The starting design is a 125-residue nanobody modelled against TOG array regulator of axonemal microtubules protein 2-like isoform X2, from Passeriformes.

Starting design: QVQLQESGGGLVQAGGSLRLSCAASGHTSSIDYTGWFRQAPGKEREFVGAIVVDFGYTSYADSVKDRFTISRDNAKNTVYLEMNNLKPEDTAVYYCAASLNVLIDPPDPGEYDYWGQGTQVTVSS

Target: MGLQAAPWRGALPGAAALMADPLLTVTSQTASGAKRREEPLRGNWQKDTATCDPQQALLKALSLLGSDDWELKEKALSSIAQLAGSHSEVLLCRLREICLAVTSEVTNLRSKVSYSAIVTLGELFAALKKDMDSVVDEVARVLLQMVWNSPEFLEKAANQTLGIMVENVTPARALAALMDRGAK

Folding the sequences together gives this model.
């Protein structure tokens, strides 16, 4: 019992949160692998992430977020969180697009998707730090909505991600975003 | 489609215990919340408790807090209501209900998409 909100501290960004969600955990590990033994003997080593090409993994994840299938959305969110932890540089050139797509899932009616989106934003803040400054206002507004208008387990997750935001973005930006709650 | 079937009801003496089961079939991975409700003779249907299926978070009506426990067996797609220290006022038809969505107000029966047929619990004095 008692798995209301996952802690962010000290854990590998996907692993602890993903272990609390068996679908995300299976998706992360399965996507990296055993099924791809179709490749010929060209490469003796393969990256164990979802693909050998982090840019292609990002493109696939953004496509899956557009699906009506909540399981595919959750897989996509897990993939984005994994990329934030291992290949954050590939996120930079499309950061606004990625953050808007993840943020739009925070209010998903399916609790697994909503929770995964909130956790993934925390991973993005932790990995990309001040590069997230340009999206702080939009993300904070949605997370504050969850703090005030959601069940306790989502409220706690949203509060944790806001804490990660404050610790990692430029302090003046975080303060401005939290004080500007009148924007509806 | 989701179908819900309650079982485990029956006659029990005051102070006794019963365990109800709510077995789900069909598209069970789509269920987000499962709730328990009851309707006593001549009364309105009232909330007993709910569980967020994938996270295990539970909530209870004040009248049953500390006597009733909701749990889940993921392998069997079944939610349980364990009722202890039963009282004659617990006599009712008990229904399980499921929602495909996060619920803002779990006690509101209108938020649930699917309902079981109900199982009778009778507590003799």

Numbering is sequential along each chain, not by antibody convention. In the binder's CDR1 loop, the backbone of Ser29 to Ile31 hydrogen-bonds to target Arg110, and Asp32 to target Ser111. In CDR2, Val52 and Phe55 rest on target Phe153, while Asp54 forms a salt bridge with target Arg110. In CDR3, Asn101 and Val102 meet target Leu109.

All structures and effects on binding here are computed predictions, not measurements. Each trial alters the working design, the best so far, and only improvements carry forward.

## Trial 1

Will Phe55Glu weaken predicted binding? Yes, greatly. The binder's ring lies against target Ser111, Lys112, Tyr115 and Phe153, and with glutamate no reliable pose emerges. A carboxylate probably cannot replace that broad aromatic contact.

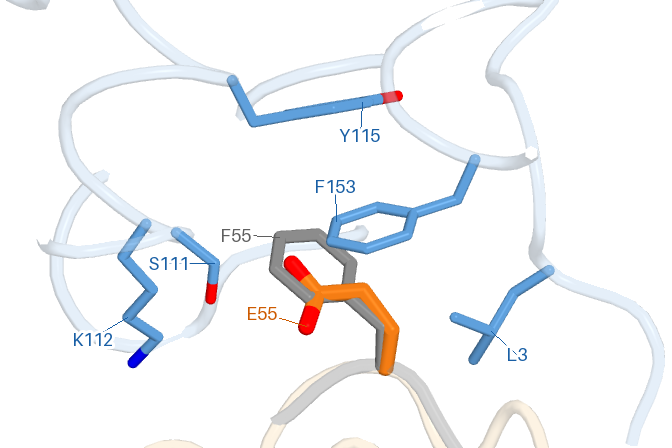
Phe55Glu on the earlier pose, with the old side chain gray, the new one orange, and target residues, including Tyr115 and Phe153, blue. The close-ups each come from a single predicted structure, whose polar contacts are dashed; the text follows the consensus of the predictions, so the two can differ.

## Trial 2

Would Asp32Ile+Tyr57His be expected to bind less well? No, about as well, but in a different pose. Binder residues 32 and 57 give up hydrogen bonds to target Ser111 and Glu152. Instead, Ile32 touches target Thr107 and Gln145, and His57 hydrogen-bonds to target Ser104 and Glu105. The tie therefore says little about their fit at the original site.

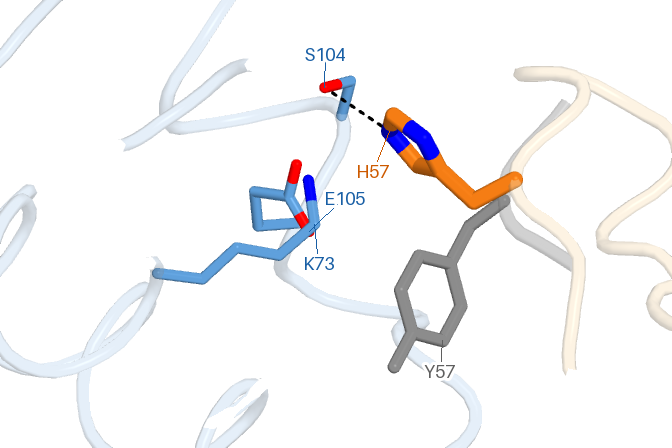
Tyr57His in the new pose, near target Lys73, Ser104 and Glu105.

## Trial 3

Does predicted binding go down after Phe55Arg+Leu100Ile? Yes, steeply, and the binder cannot be placed with confidence. Its Leu100 only grazes target Arg110, so losing the Phe55 ring is the likelier cause, though the pair leaves this unproven.

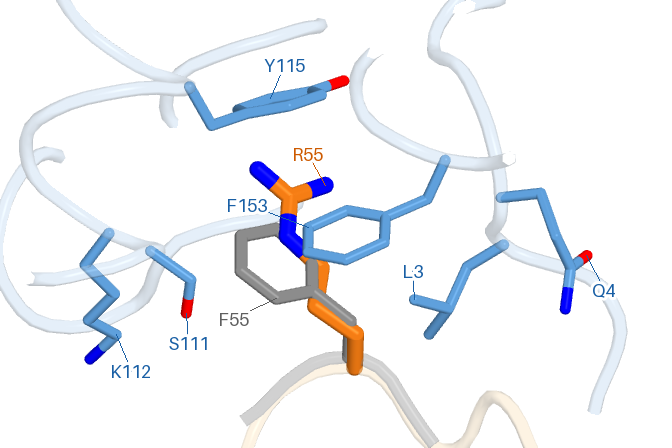
Phe55Arg on the earlier pose, near target Lys112, Tyr115 and Phe153.

## Trial 4

Will Tyr33Phe loosen the modelled grip? No, it stays about as tight. Binder Tyr33 skims target Pro151 and Phe153. Without the hydroxyl, the pose shifts and binder Phe33, Ser59 and Pro106 meet target Trp8, while Tyr57 stops packing against target Glu152. These changes may cancel out.

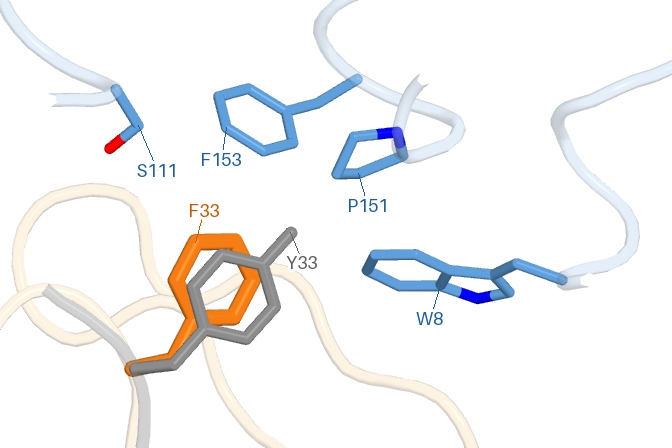
Tyr33Phe in the new pose, near target Trp8, Pro151 and Phe153.

## Trial 5

Would Asp32Leu be predicted to bind less well? Yes, far less well, with no dependable pose. Leucine's side chain cannot make the hydrogen bonds from binder Asp32 to target Ser111. This pose seems to need them, since the earlier isoleucine variant sits differently.

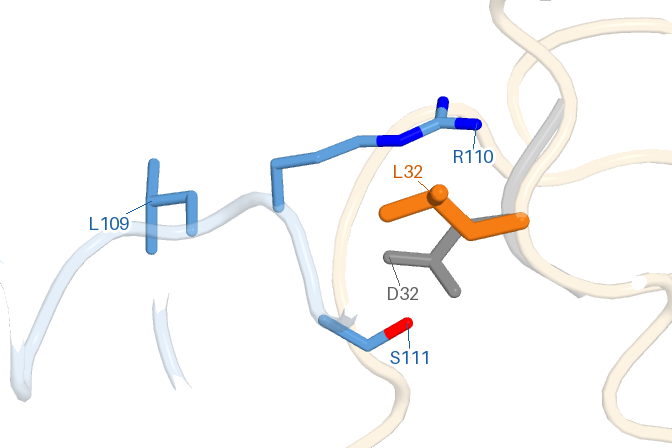
Asp32Leu on the earlier pose, near target Arg110 and Ser111.

## Trial 6

Does computed binding drop after Val102Ile? No, it stays roughly level. The binder keeps its backbone hydrogen bond to target Leu109 and, in a shifted pose, adds packing against target Leu109 and Leu154. The extra carbon fits but brings no clear benefit.

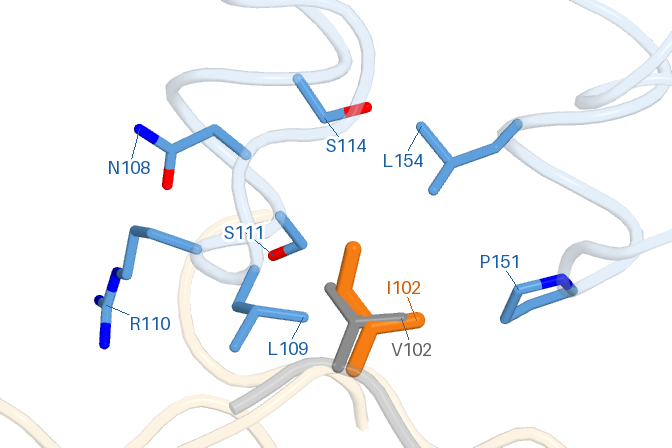
Val102Ile among target Leu109, Ser111, Pro151 and Leu154.

## Trial 7

Will predicted binding be weaker after Asp32Leu+Leu100Asp? Yes, much weaker, and no convincing complex forms. An acid at binder position 100 might attract nearby target Arg110, but it does not rescue Asp32Leu, which is already damaging alone.

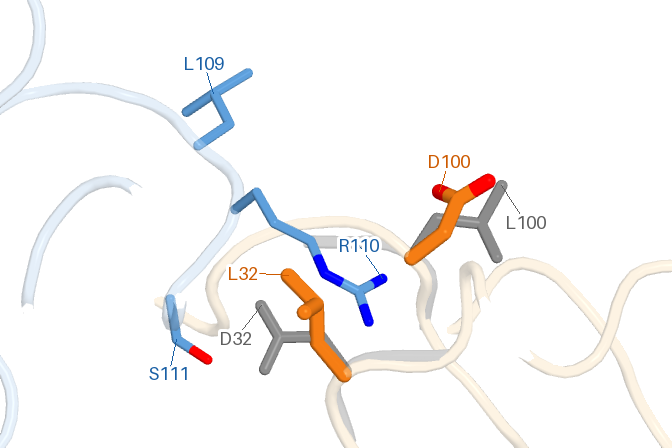
Asp32Leu+Leu100Asp on the earlier pose, near target Leu109, Arg110 and Ser111.

## Trial 8

Would Leu103Gly be expected to bind less well? Yes, far less well, leaving the pose uncertain. Binder Leu103 only brushes target Pro151, so contacts do not explain the loss. Glycine may make CDR3 too flexible.

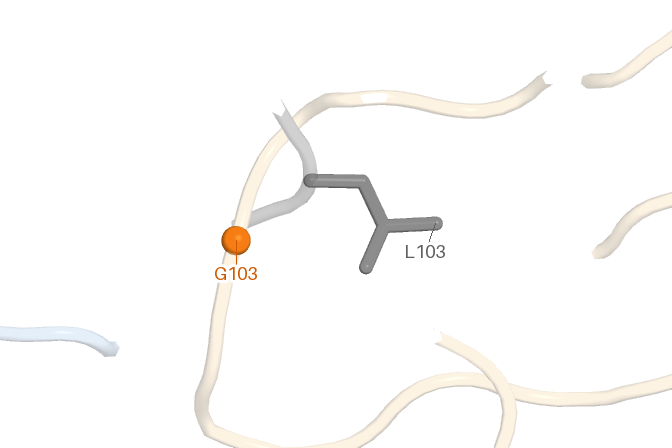
Leu103Gly on the earlier pose, with no target residue close enough to draw.

## Trial 9

Does predicted binding fall after Asp32Glu+Tyr33Trp? No, it rises, and both substitutions enter the working design. The binder's longer Glu32 keeps the hydrogen bonds to target Ser111 and adds a salt bridge to target Arg110. The larger Trp33 presses on target Pro151, which tyrosine hardly reaches.

As the pose shifts, CDR3 gains contacts with target Thr107, Leu109 and Phe153, while binder Ile31 loses its backbone bond to target Arg110. Either substitution could contribute to the gain.

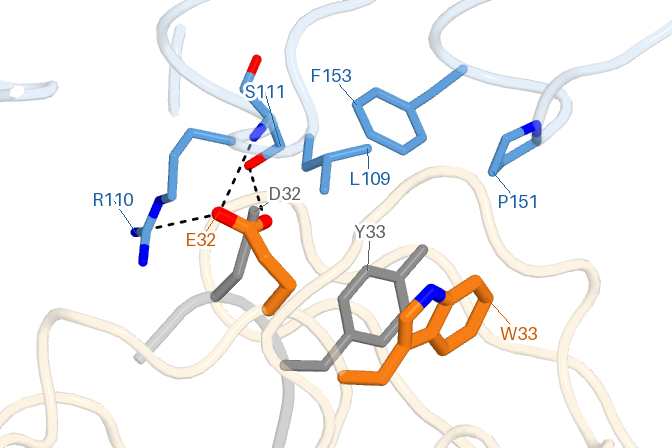
Asp32Glu+Tyr33Trp beside target Arg110, Ser111 and Pro151.

## Trial 10

Will Glu32Asp+Leu100Ile weaken modelled binding? Yes, it becomes weaker. Binder Asp32 still bonds to target Ser111 but lacks the salt bridge, and some packing on target Thr107, Pro151 and Phe153 disappears. A new backbone hydrogen bond from binder Ile100 to target Arg110 does not compensate. Glutamate's reach probably matters, although it is not tested alone.

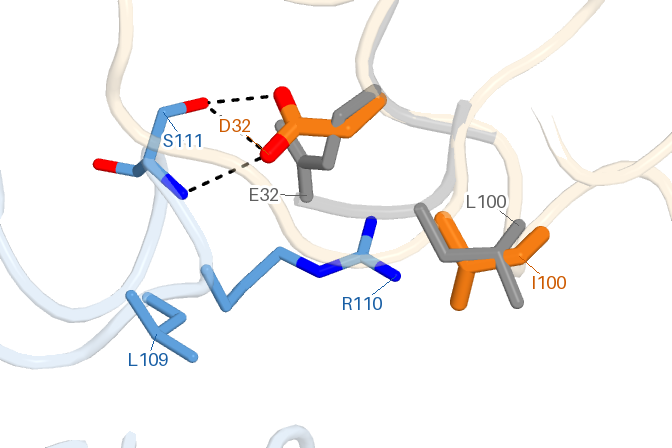
Glu32Asp+Leu100Ile in the new pose, near target Arg110 and Ser111.

## Trial 11

Would Val52Ser be predicted to bind less well? Yes, far less well, with no trustworthy placement. Binder Val52 leans on target Phe153, and a small polar serine is presumably a poor partner for that hydrophobic ring.

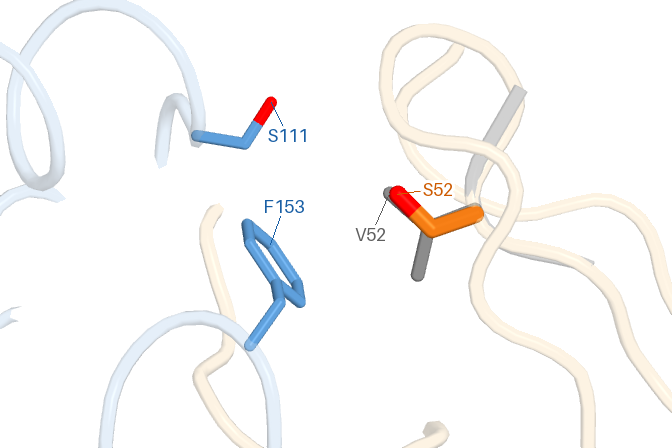
Val52Ser on the earlier pose, near target Ser111 and Phe153.

## Trial 12

Does computed binding decline after Glu32Thr+Asn101Leu? Yes, sharply, and the pose is unresolved. Short, neutral threonine cannot reproduce binder Glu32's salt bridge to target Arg110, while leucine replaces a polar amide lying against target Leu109. Either change could be responsible.

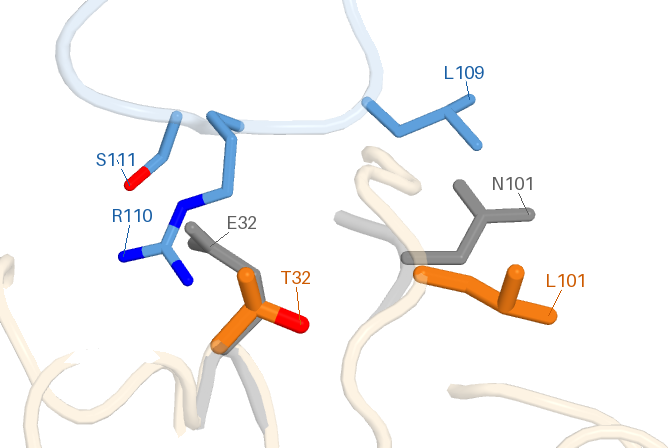
Glu32Thr+Asn101Leu on the earlier pose, near target Leu109, Arg110 and Ser111.

## Trial 13

Will Pro107Arg loosen predicted binding? No, it tightens greatly, and the working design takes it on. Neither side chain holds a steady target contact here. The pose shifts and binder Leu103 trades target Leu109 for Ser150, which hardly explains so large a gain. Removing proline's backbone constraint may let CDR3 settle better.

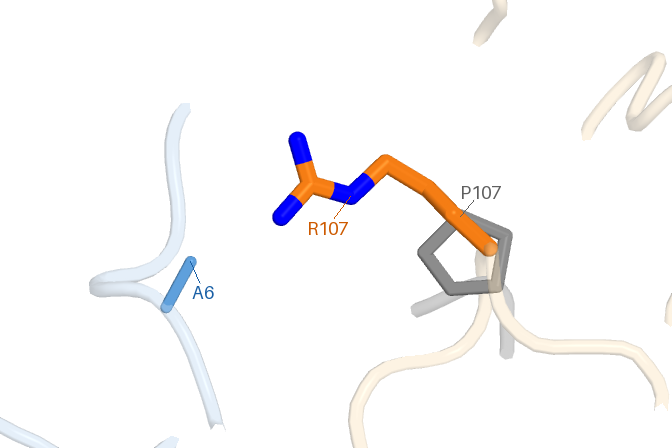
Pro107Arg in the new pose, near target Ala6.

## Trial 14

Would Ser29Thr+Asp105Asn be expected to bind less well? No, about as well, so neither is kept. Binder residue 29 bonds to target Arg110 through its backbone, which threonine also supplies. Binder residue 105 stays peripheral as the pose shifts, grazing target Gln4 instead of Trp8.

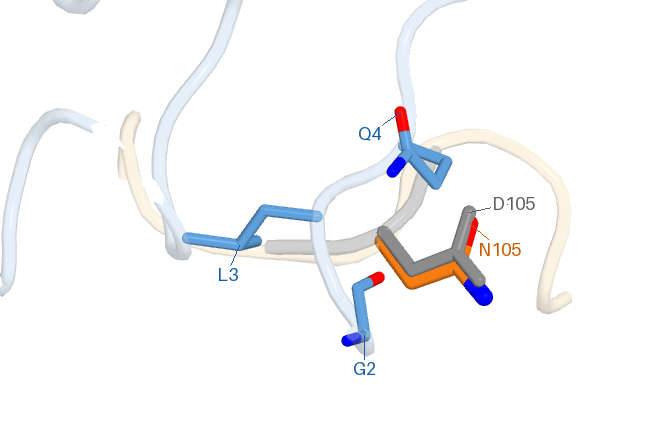
Asp105Asn in the new pose, near target Gly2, Leu3 and Gln4.

## Trial 15

Does predicted binding go down after Asn101Phe? Yes, it does. Both side chains touch target Leu109, and the shifted pose even adds a backbone hydrogen bond from binder Ser30 to target Arg110. The contacts leave the loss unexplained.

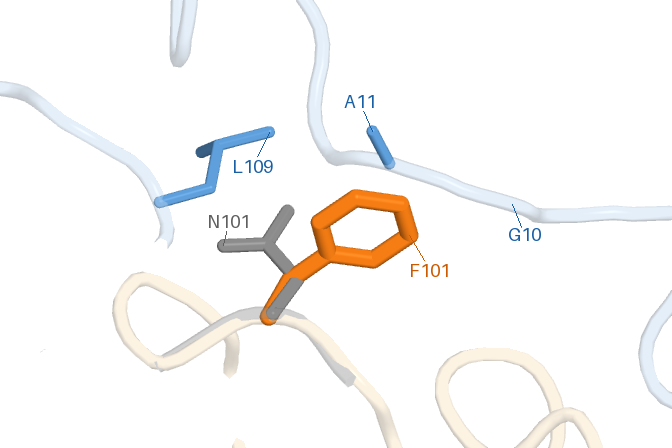
Asn101Phe in the new pose, near target Gly10, Ala11 and Leu109.

## Trial 16

Will modelled binding be weaker after Ser59Glu+Ser99Leu? No, stronger, and both join the working design. Neither binder serine has a lasting target contact. In the shifted pose, Glu59 forms a salt bridge with target Arg9, while Leu99 still lacks a partner. The charge pair is a plausible cause, but an indirect effect of leucine remains possible.

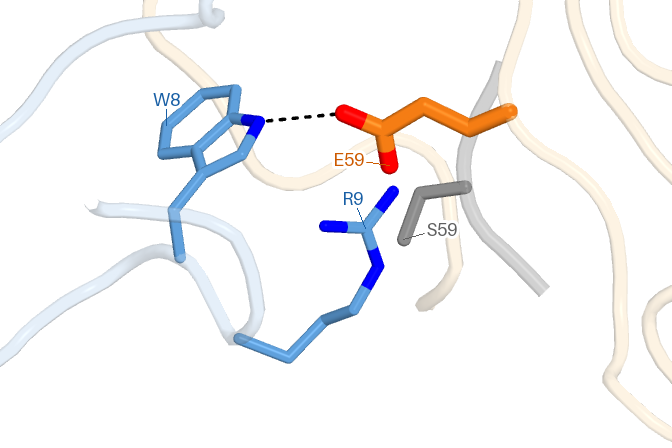
Ser59Glu beside target Trp8 and Arg9.

## Trial 17

Would Val52Tyr+Val102Phe be predicted to bind less well? Yes, far less well, with no credible pose. Both binder valines sit against target Phe153, and Val102 also meets target Leu109 and Ser111. Aromatic rings probably crowd this space, though either alone might be to blame.

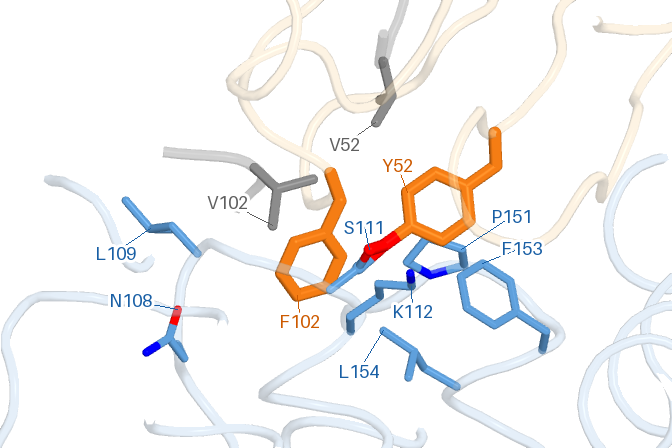
Val52Tyr+Val102Phe among target Leu109, Ser111 and Phe153.

## The resulting design

The best design carries Asp32Glu+Tyr33Trp+Ser59Glu+Ser99Leu+Pro107Arg. It has a confidently modelled interface and is predicted to bind far better than the start.

Final design: QVQLQESGGGLVQAGGSLRLSCAASGHTSSIEWTGWFRQAPGKEREFVGAIVVDFGYTEYADSVKDRFTISRDNAKNTVYLEMNNLKPEDTAVYYCAALLNVLIDPRDPGEYDYWGQGTQVTVSS

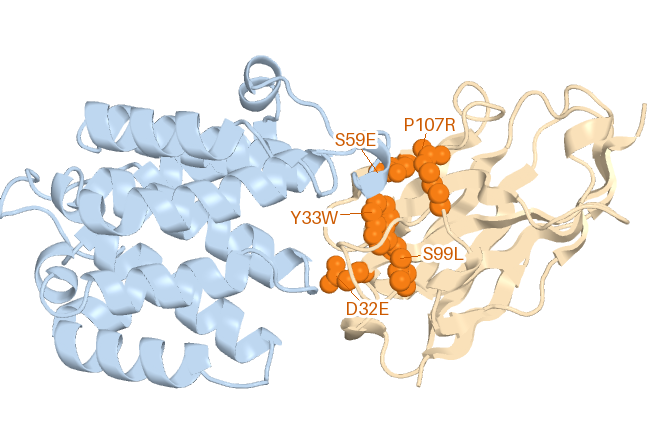
The final complex, with the target pale blue, the binder pale orange and the substituted side chains as orange spheres.

The predictions favor a binder that grips target Leu109 to Ser111 with polar bonds and covers target Pro151 and Phe153 with hydrophobic groups. On the binder, that means glutamate at 32, backbone hydrogen bonds from 29 and 102, aromatic rings at 33, 55 and 57, valine at 52, and valine or isoleucine at 102.

Around this core, they favor keeping binder Asn101 and Leu103, and placing Glu59, tested only with Leu99, opposite target Arg9. They also prefer arginine to proline at binder position 107, even though it finally lies against the like-charged target Arg9.

They disfavor a charge replacing the ring at 55, leucine at 32, serine at 52, phenylalanine at 101, glycine at 103, and bulky rings at 52 and 102 together.